# A minibinder against a Fis family transcriptional regulator

The starting design was a 72-residue minibinder that lay along an exposed strand of its target, a Fis family transcriptional regulator from Gammaproteobacteria.

Target sequence: MRKTDKKTENQLRVILTDVCNHALETYPGFQWLTHQVNYSSFPDSLRIVCVFDIRENLSHFLAEQGKPALDTLIHQKLNAAGIRLKKPASQIHYDTEESCALENNGQWAERLR

Starting binder: NNIILELVEYSIKEKGKKSAEVFTFRTEPDSKGRTTYVFSLIKGNLAQSVYYRGDDLEDLLKELAEDFVLQQ

Co-folded model of the target and the binder:
Amino acid sequence: MRKTDKKTENQLRVILTDVCNHALETYPGFQWLTHQVNYSSFPDSLRIVCVFDIRENLSHFLAEQGKPALDTLIHQKLNAAGIRLKKPASQIHYDTEESCALENNGQWAERLR
Amino acid sequence: NNIILELVEYSIKEKGKKSAEVFTFRTEPDSKGRTTYVFSLIKGNLAQSVYYRGDDLEDLLKELAEDFVLQQ
Repeated sequence: MRKTDKKTENQLRVILTDVCNHALETYPGFQWLTHQVNYSSFPDSLRIVCVFDIRENLSHFLAEQGKPALDTLIHQKLNAAGIRLKKPASQIHYDTEESCALENNGQWAERLR
Repeated sequence: NNIILELVEYSIKEKGKKSAEVFTFRTEPDSKGRTTYVFSLIKGNLAQSVYYRGDDLEDLLKELAEDFVLQQ
């Protein structure tokens, strides 16, 4: 990684730590989040996945307009750090431990590929 | 299966190859003093981090220890 990529990765960790703590305190069933990025095609390659425990809790989150709210929070924090996503709604994803268990035998590496 | 266990298992199987693979673990407090565990894997231009604040960290560490022994 280049020196600037290391700086960007450090910024992402700070931002997404804050997002994770916010989500844990705000949304029932939220468990963890991850980011994946290829710095040769950043920022378009940035993928964020927010993971809930069960489908019911994710469905409730979506029914309460959680995706627009959380997408906007993440997008605003990234913009404040100078990271501008062209398609934030398609770069931020929502998933469940339940779906991974049923569809991928619980193997997150396979599912997140 | 736990994403943290998968990241650690991957790092062990790769044996820290000199292809610029880096695995790190950090604790990051937020502005309100809450702590998140951050597990990171970097390989070349690829980076992934998992952000986790579970009360079950001890249970996760026990699982990691058991998985390591079973994998030889």

The binder's fourth strand, L46 to Y52, paired backbone to backbone with the target's L33 to V37. Nearby binder side chains rested on the target helix carrying R13, T17 and N21.

All structures here were computed, and every change in binding reflects a model's judgment of the interface, not a measurement. Each step made one swap in the template, the best binder up to that point.

## S49P

Binder S49 made backbone hydrogen bonds with target T34 and H35. Proline probably left the binder holding on far less tightly, by the model's estimate. No reliable pose emerged. Proline has no amide hydrogen and likely broke the strand pairing.

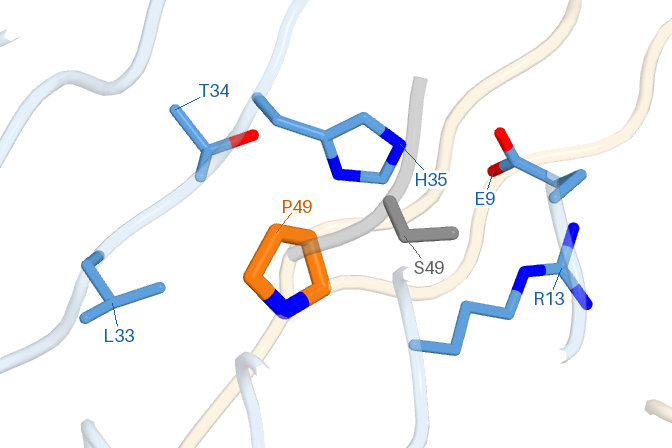
S49P near target T34 and H35, with the old side chain gray, the new one orange and target residues blue. Here and below, any dashes link polar atoms that lie close in one sampled model; some don't hold up in repeat predictions, and the text doesn't count them.

## Y51F

Binder Y51 packed against target R13, L16, T17, C20, L33 and H35, hydrogen bonding to H35 and the L33 backbone. Compared with the template, Y51F was predicted to reduce affinity. Phenylalanine kept most of the packing but lost H35, suggesting that the hydroxyl mattered.

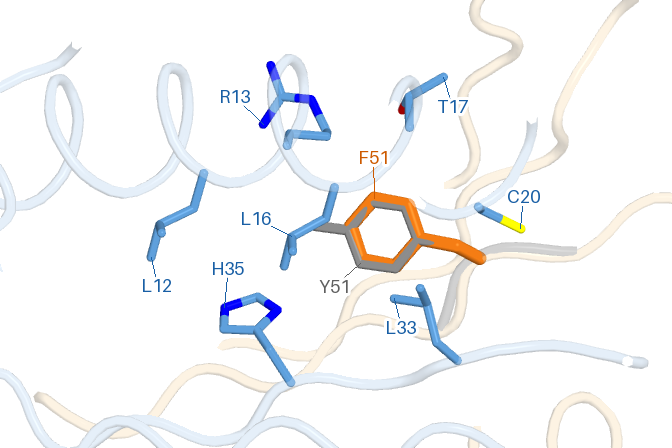
Y51F among target R13, L16, L33 and H35.

## Y51D

Aspartate next replaced the same tyrosine, between the target's helix and strand. This form performed far worse than the template in the prediction. It found no dependable pose, plausibly because a short, charged side chain suited this largely hydrophobic pocket poorly.

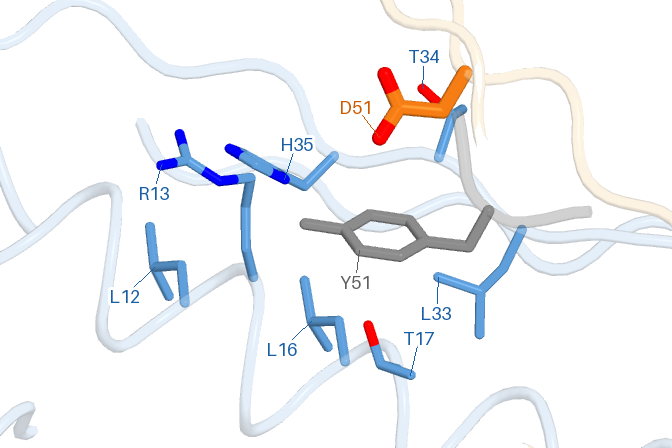
Y51D laid onto the template's pose, near target L16, L33 and H35.

## Y51L

Leucine then took that tyrosine's place beside target L16 and L33. Relative to the template, predicted binding deteriorated sharply. The model could not place the binder with confidence, so hydrophobicity alone was apparently not enough.

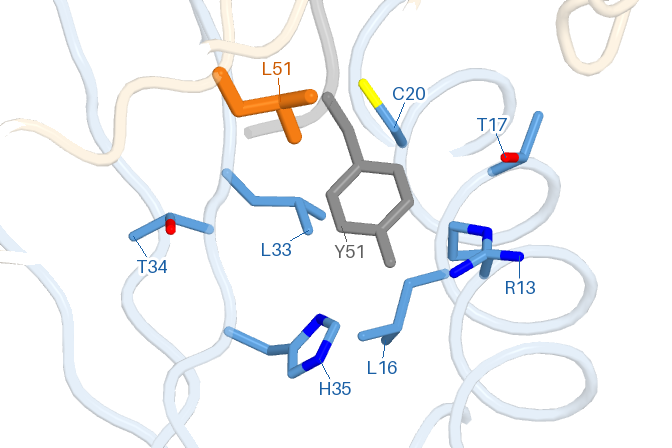
Y51L laid onto the template's pose, near target L16, C20 and L33.

## T36I

Binder T36, in a loop, touched target T17 and hydrogen bonded to N21. Checked in silico, isoleucine looked like a wash and was set aside. It packed against target T17, C20 and N21, perhaps offsetting the loss of that hydrogen bond and of binder R53's salt bridge to target E25.

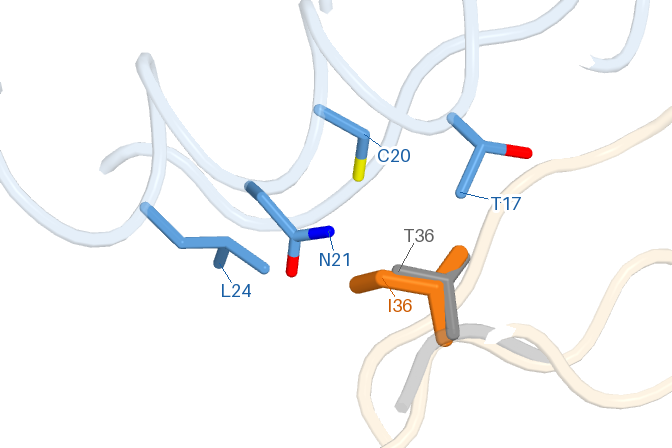
T36I beside target T17, C20 and N21.

## N45P

Binder N45, just before the pairing strand, shared a backbone hydrogen bond with target Y39. If proline went in, the model predicted, binding would weaken greatly. No convincing complex formed, likely because proline's ring disrupted the backbone at this end of the pairing.

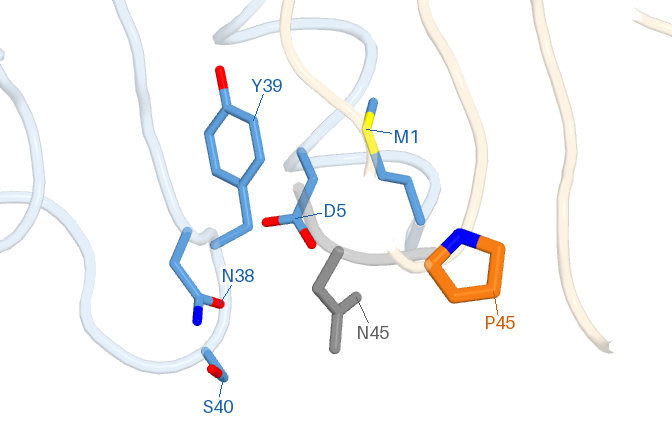
N45P laid onto the template's pose, near target N38 and Y39.

## G44R

Binder G44, in the same loop, only grazed target M1. With arginine, the modelled binder probably bound far less tightly. Its pose was uncertain, and the loop may have needed a backbone shape that glycine adopts most easily.

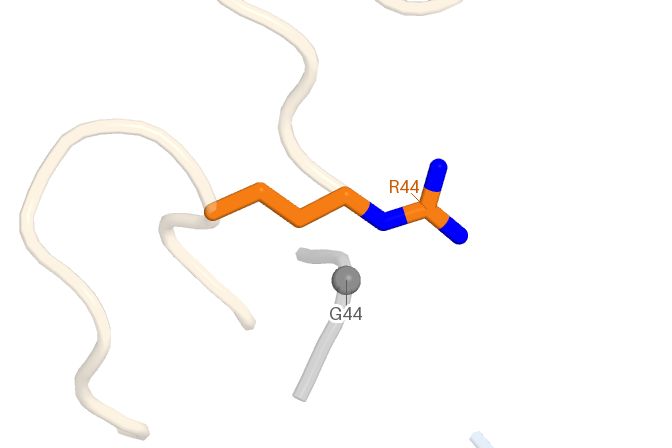
G44R laid onto the template's pose, with no target residue close enough to draw.

## Y51I

Isoleucine replaced the binder tyrosine that spanned target R13 to H35. Compared with the template, Y51I was predicted to lower affinity. It kept target L16, T17, C20 and L33 but missed R13 and H35, suggesting too short a reach. The contacts did not explain why it fared better than leucine.

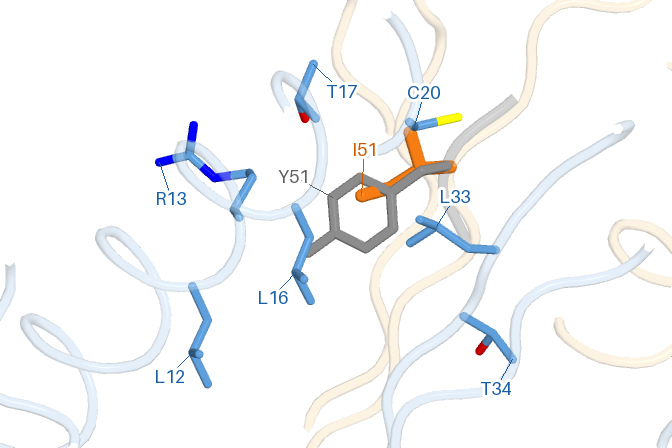
Y51I among target L16, T17, C20 and L33.

## R53T

Binder R53, just past the strand, hydrogen bonded to target N21, leaned on L24 and formed a salt bridge with E25. The threonine form performed on a par with the template in the model and was not kept. It retained N21 and L24, so the salt bridge seemed dispensable.

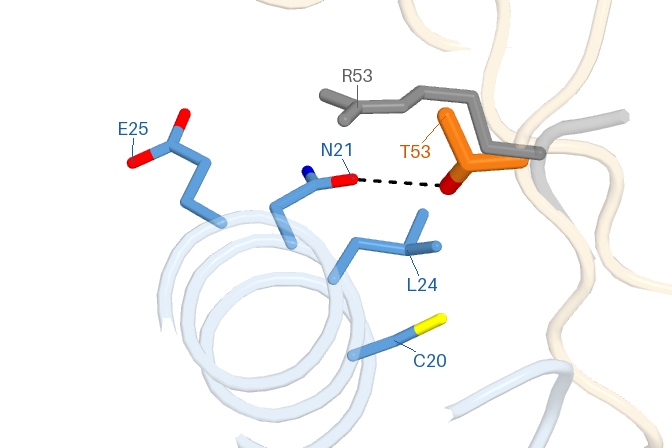
R53T beside target N21, L24 and E25.

## R26K

Binder R26, on the second strand, held its positive charge near target R13. With lysine, predicted binding improved, and R26K entered the template. K26 made no lasting target contact. Though still positive, it may have eased repulsion by sitting away from R13.

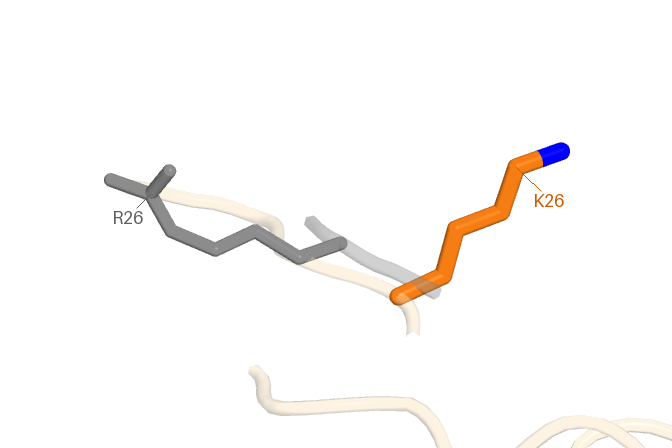
R26K with the old binder laid onto the new pose and no target residue close enough to draw.

## N1W

In the new template, the binder's terminal N1 just brushed target E97. Checked in silico, tryptophan looked like a downgrade. It too only brushed E97, while binder F25 lost its packing on target R13. The local contacts offered no clear explanation.

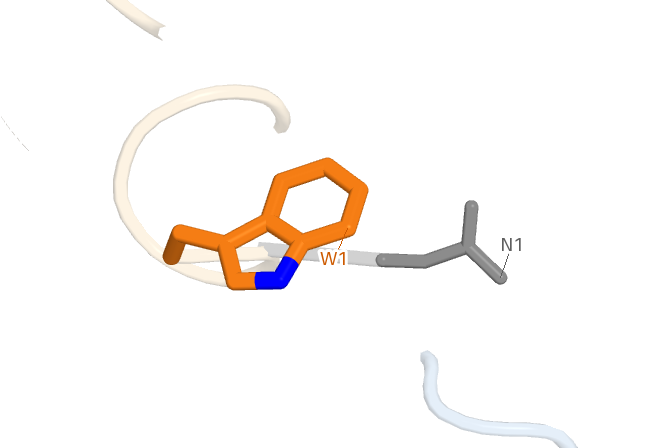
N1W with the old binder laid onto the new pose and no target residue close enough to draw.

## N45D

Aspartate replaced the binder asparagine whose backbone met target Y39. With this swap, binding was expected to weaken. The backbone bond survived, but the new negative charge sat near target D5 and was probably repelled.

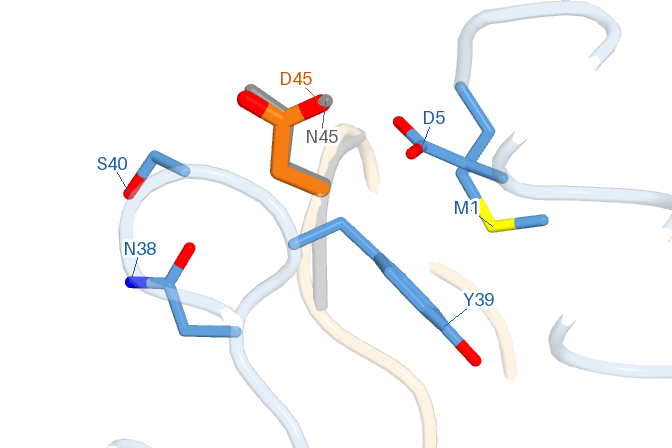
N45D near target D5 and Y39.

## V50N

Binder V50, on the pairing strand, rested against target W32. Asparagine probably left the binder attached less tightly, as modelled. It still touched W32 and added a hydrogen bond to target T34, but binder I3 left target W32 and W108. A polar amide was likely a poorer partner for tryptophan.

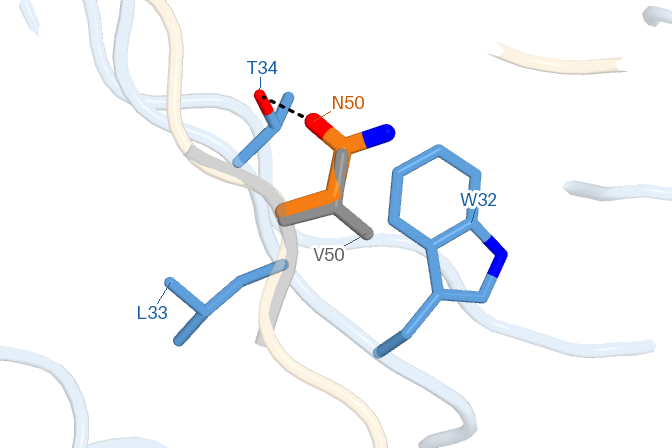
V50N beside target W32 and T34.

## N45G

Glycine was next in place of binder N45, opposite target Y39. Compared with the template, it was predicted to reduce affinity greatly. The backbone bond again remained, while binder F25 lost target R13. Extra loop flexibility was a possible cause, though the contacts did not explain so large a drop.

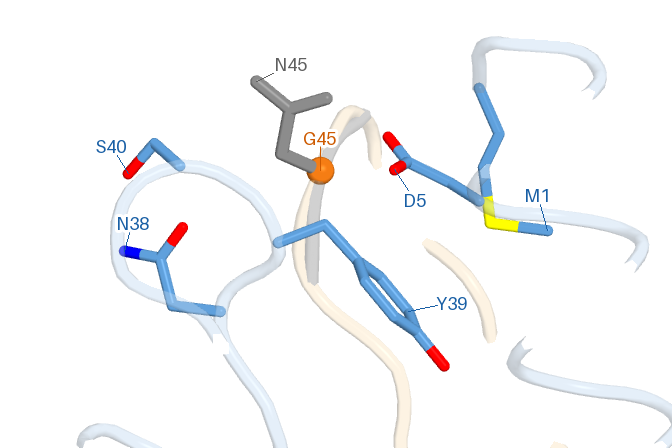
N45G near target N38 and Y39.

## E63S

Binder E63, on the helix, had no persistent target contact. The serine form performed better than the template in the prediction and was carried forward. S63 only grazed target A109, but binder I3 moved from target W32 and W108 to V14 and T17, and binder N45 packed against target Y39. The benefit may have come indirectly, through this rearrangement.

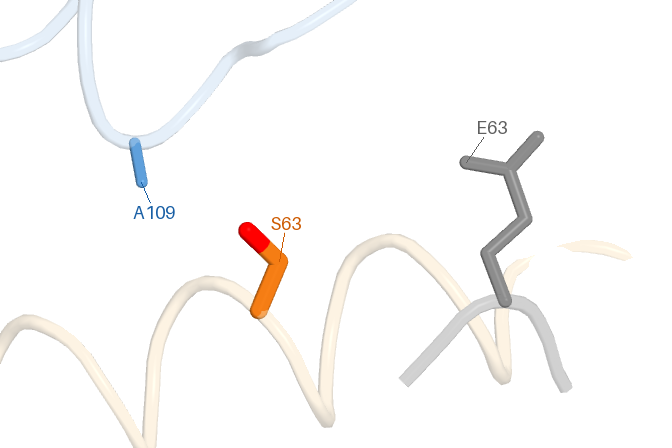
E63S near target A109, with the old binder laid onto the new pose.

## G54N

Binder G54 sat in the loop after the pairing strand, without steady target contact. With asparagine, predicted binding deteriorated sharply. N54 made no steady contact either, but binder I3 returned to the target's tryptophans and binder F25 lost target R13. Glycine may have been needed to shape the turn.

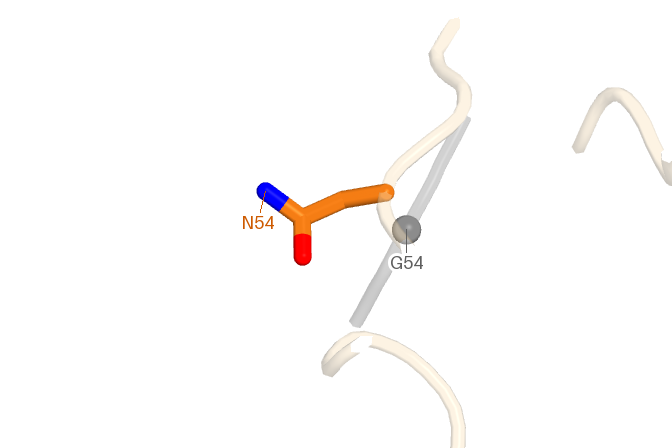
G54N, with no target residue close enough to draw.

## D67S

Binder D67, further along the helix, packed against target A109 and formed a salt bridge with R113. Checked in silico, serine looked like a major upgrade, and it joined the template. S67 hardly touched either residue, while binder L5 settled on target R13 and V14, and binder I3 reached target D18. That new packing plausibly outweighed the lost bridge.

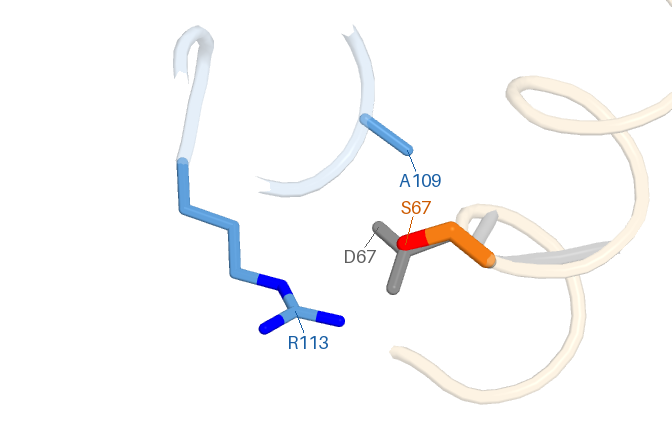
D67S near target A109 and R113.

## L60A

Binder L60, also on the helix, lay against target W32 and W108. If it became alanine, the model predicted, binding would weaken. A60 held neither contact, presumably because a methyl group could not reach the rings.

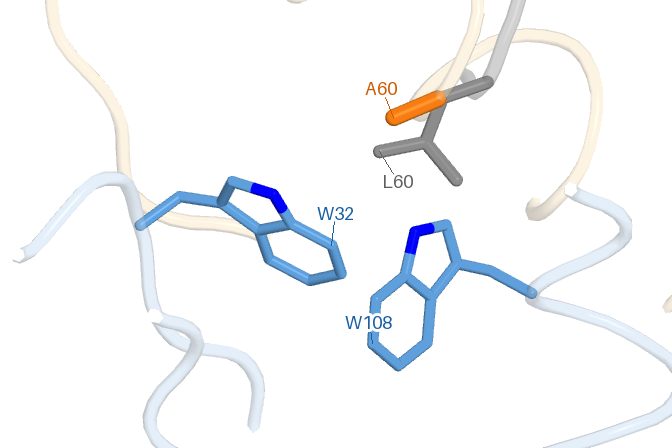
L60A facing target W32 and W108.

## A47Q

Binder A47 touched target E9 and paired with the V37 backbone. Glutamine probably made the binding far weaker, according to the model. It kept those contacts and added target M1 and Y39, but binder L5 lost target R13 and V14. The extra bulk may have shifted the binder's fit.

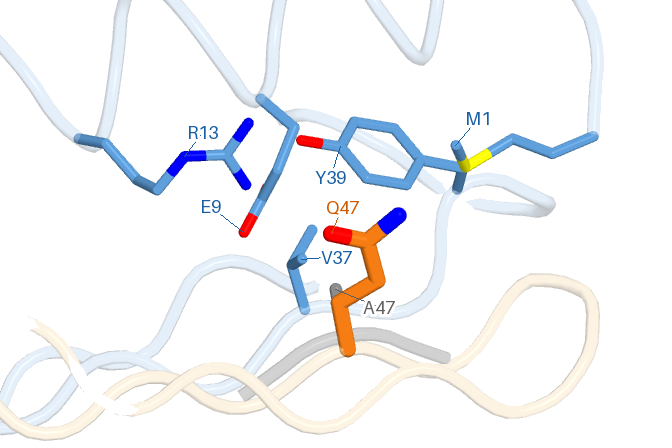
A47Q among target M1, E9, V37 and Y39.

## What the target favored

The best design carried R26K, E63S and D67S. It had a confidently modelled interface and was predicted to bind far better than the start.

Final binder: NNIILELVEYSIKEKGKKSAEVFTFKTEPDSKGRTTYVFSLIKGNLAQSVYYRGDDLEDLLKSLAESFVLQQ

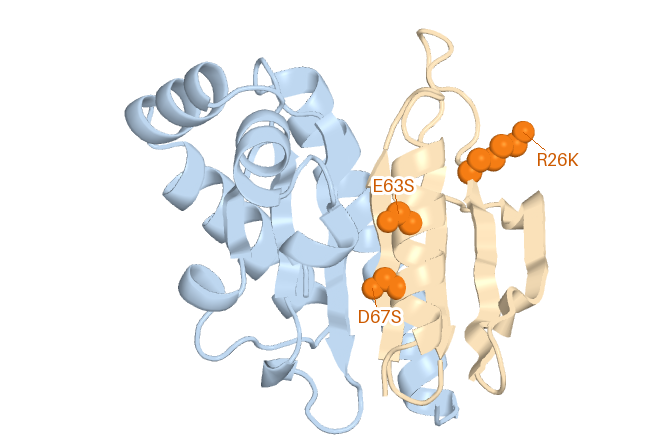
The final complex, with the target pale blue, the binder pale orange and the changed side chains as orange spheres.

The predictions favored a binder strand paired along target L33 to Y39, with tyrosine at binder position 51 filling the pocket and hydrogen bonding to target H35. They preferred small alanine at binder position 47, hydrophobic V50 and L60 against the target's tryptophans, and G44, N45 and G54 in the flanking loops.

Around that core, they favored lysine over arginine at binder position 26 and serine over acidic residues at 63 and 67, with binder I3 and L5 lying on the target's R13 helix. Binder positions 36 and 53 tolerated the swaps tried, and salt bridges to target E25 and R113 appeared optional. The features to avoid, on these predictions, were proline in the paired backbone, charge in the tyrosine pocket, bulk at binder position 47, and like charges beside target D5 or R13.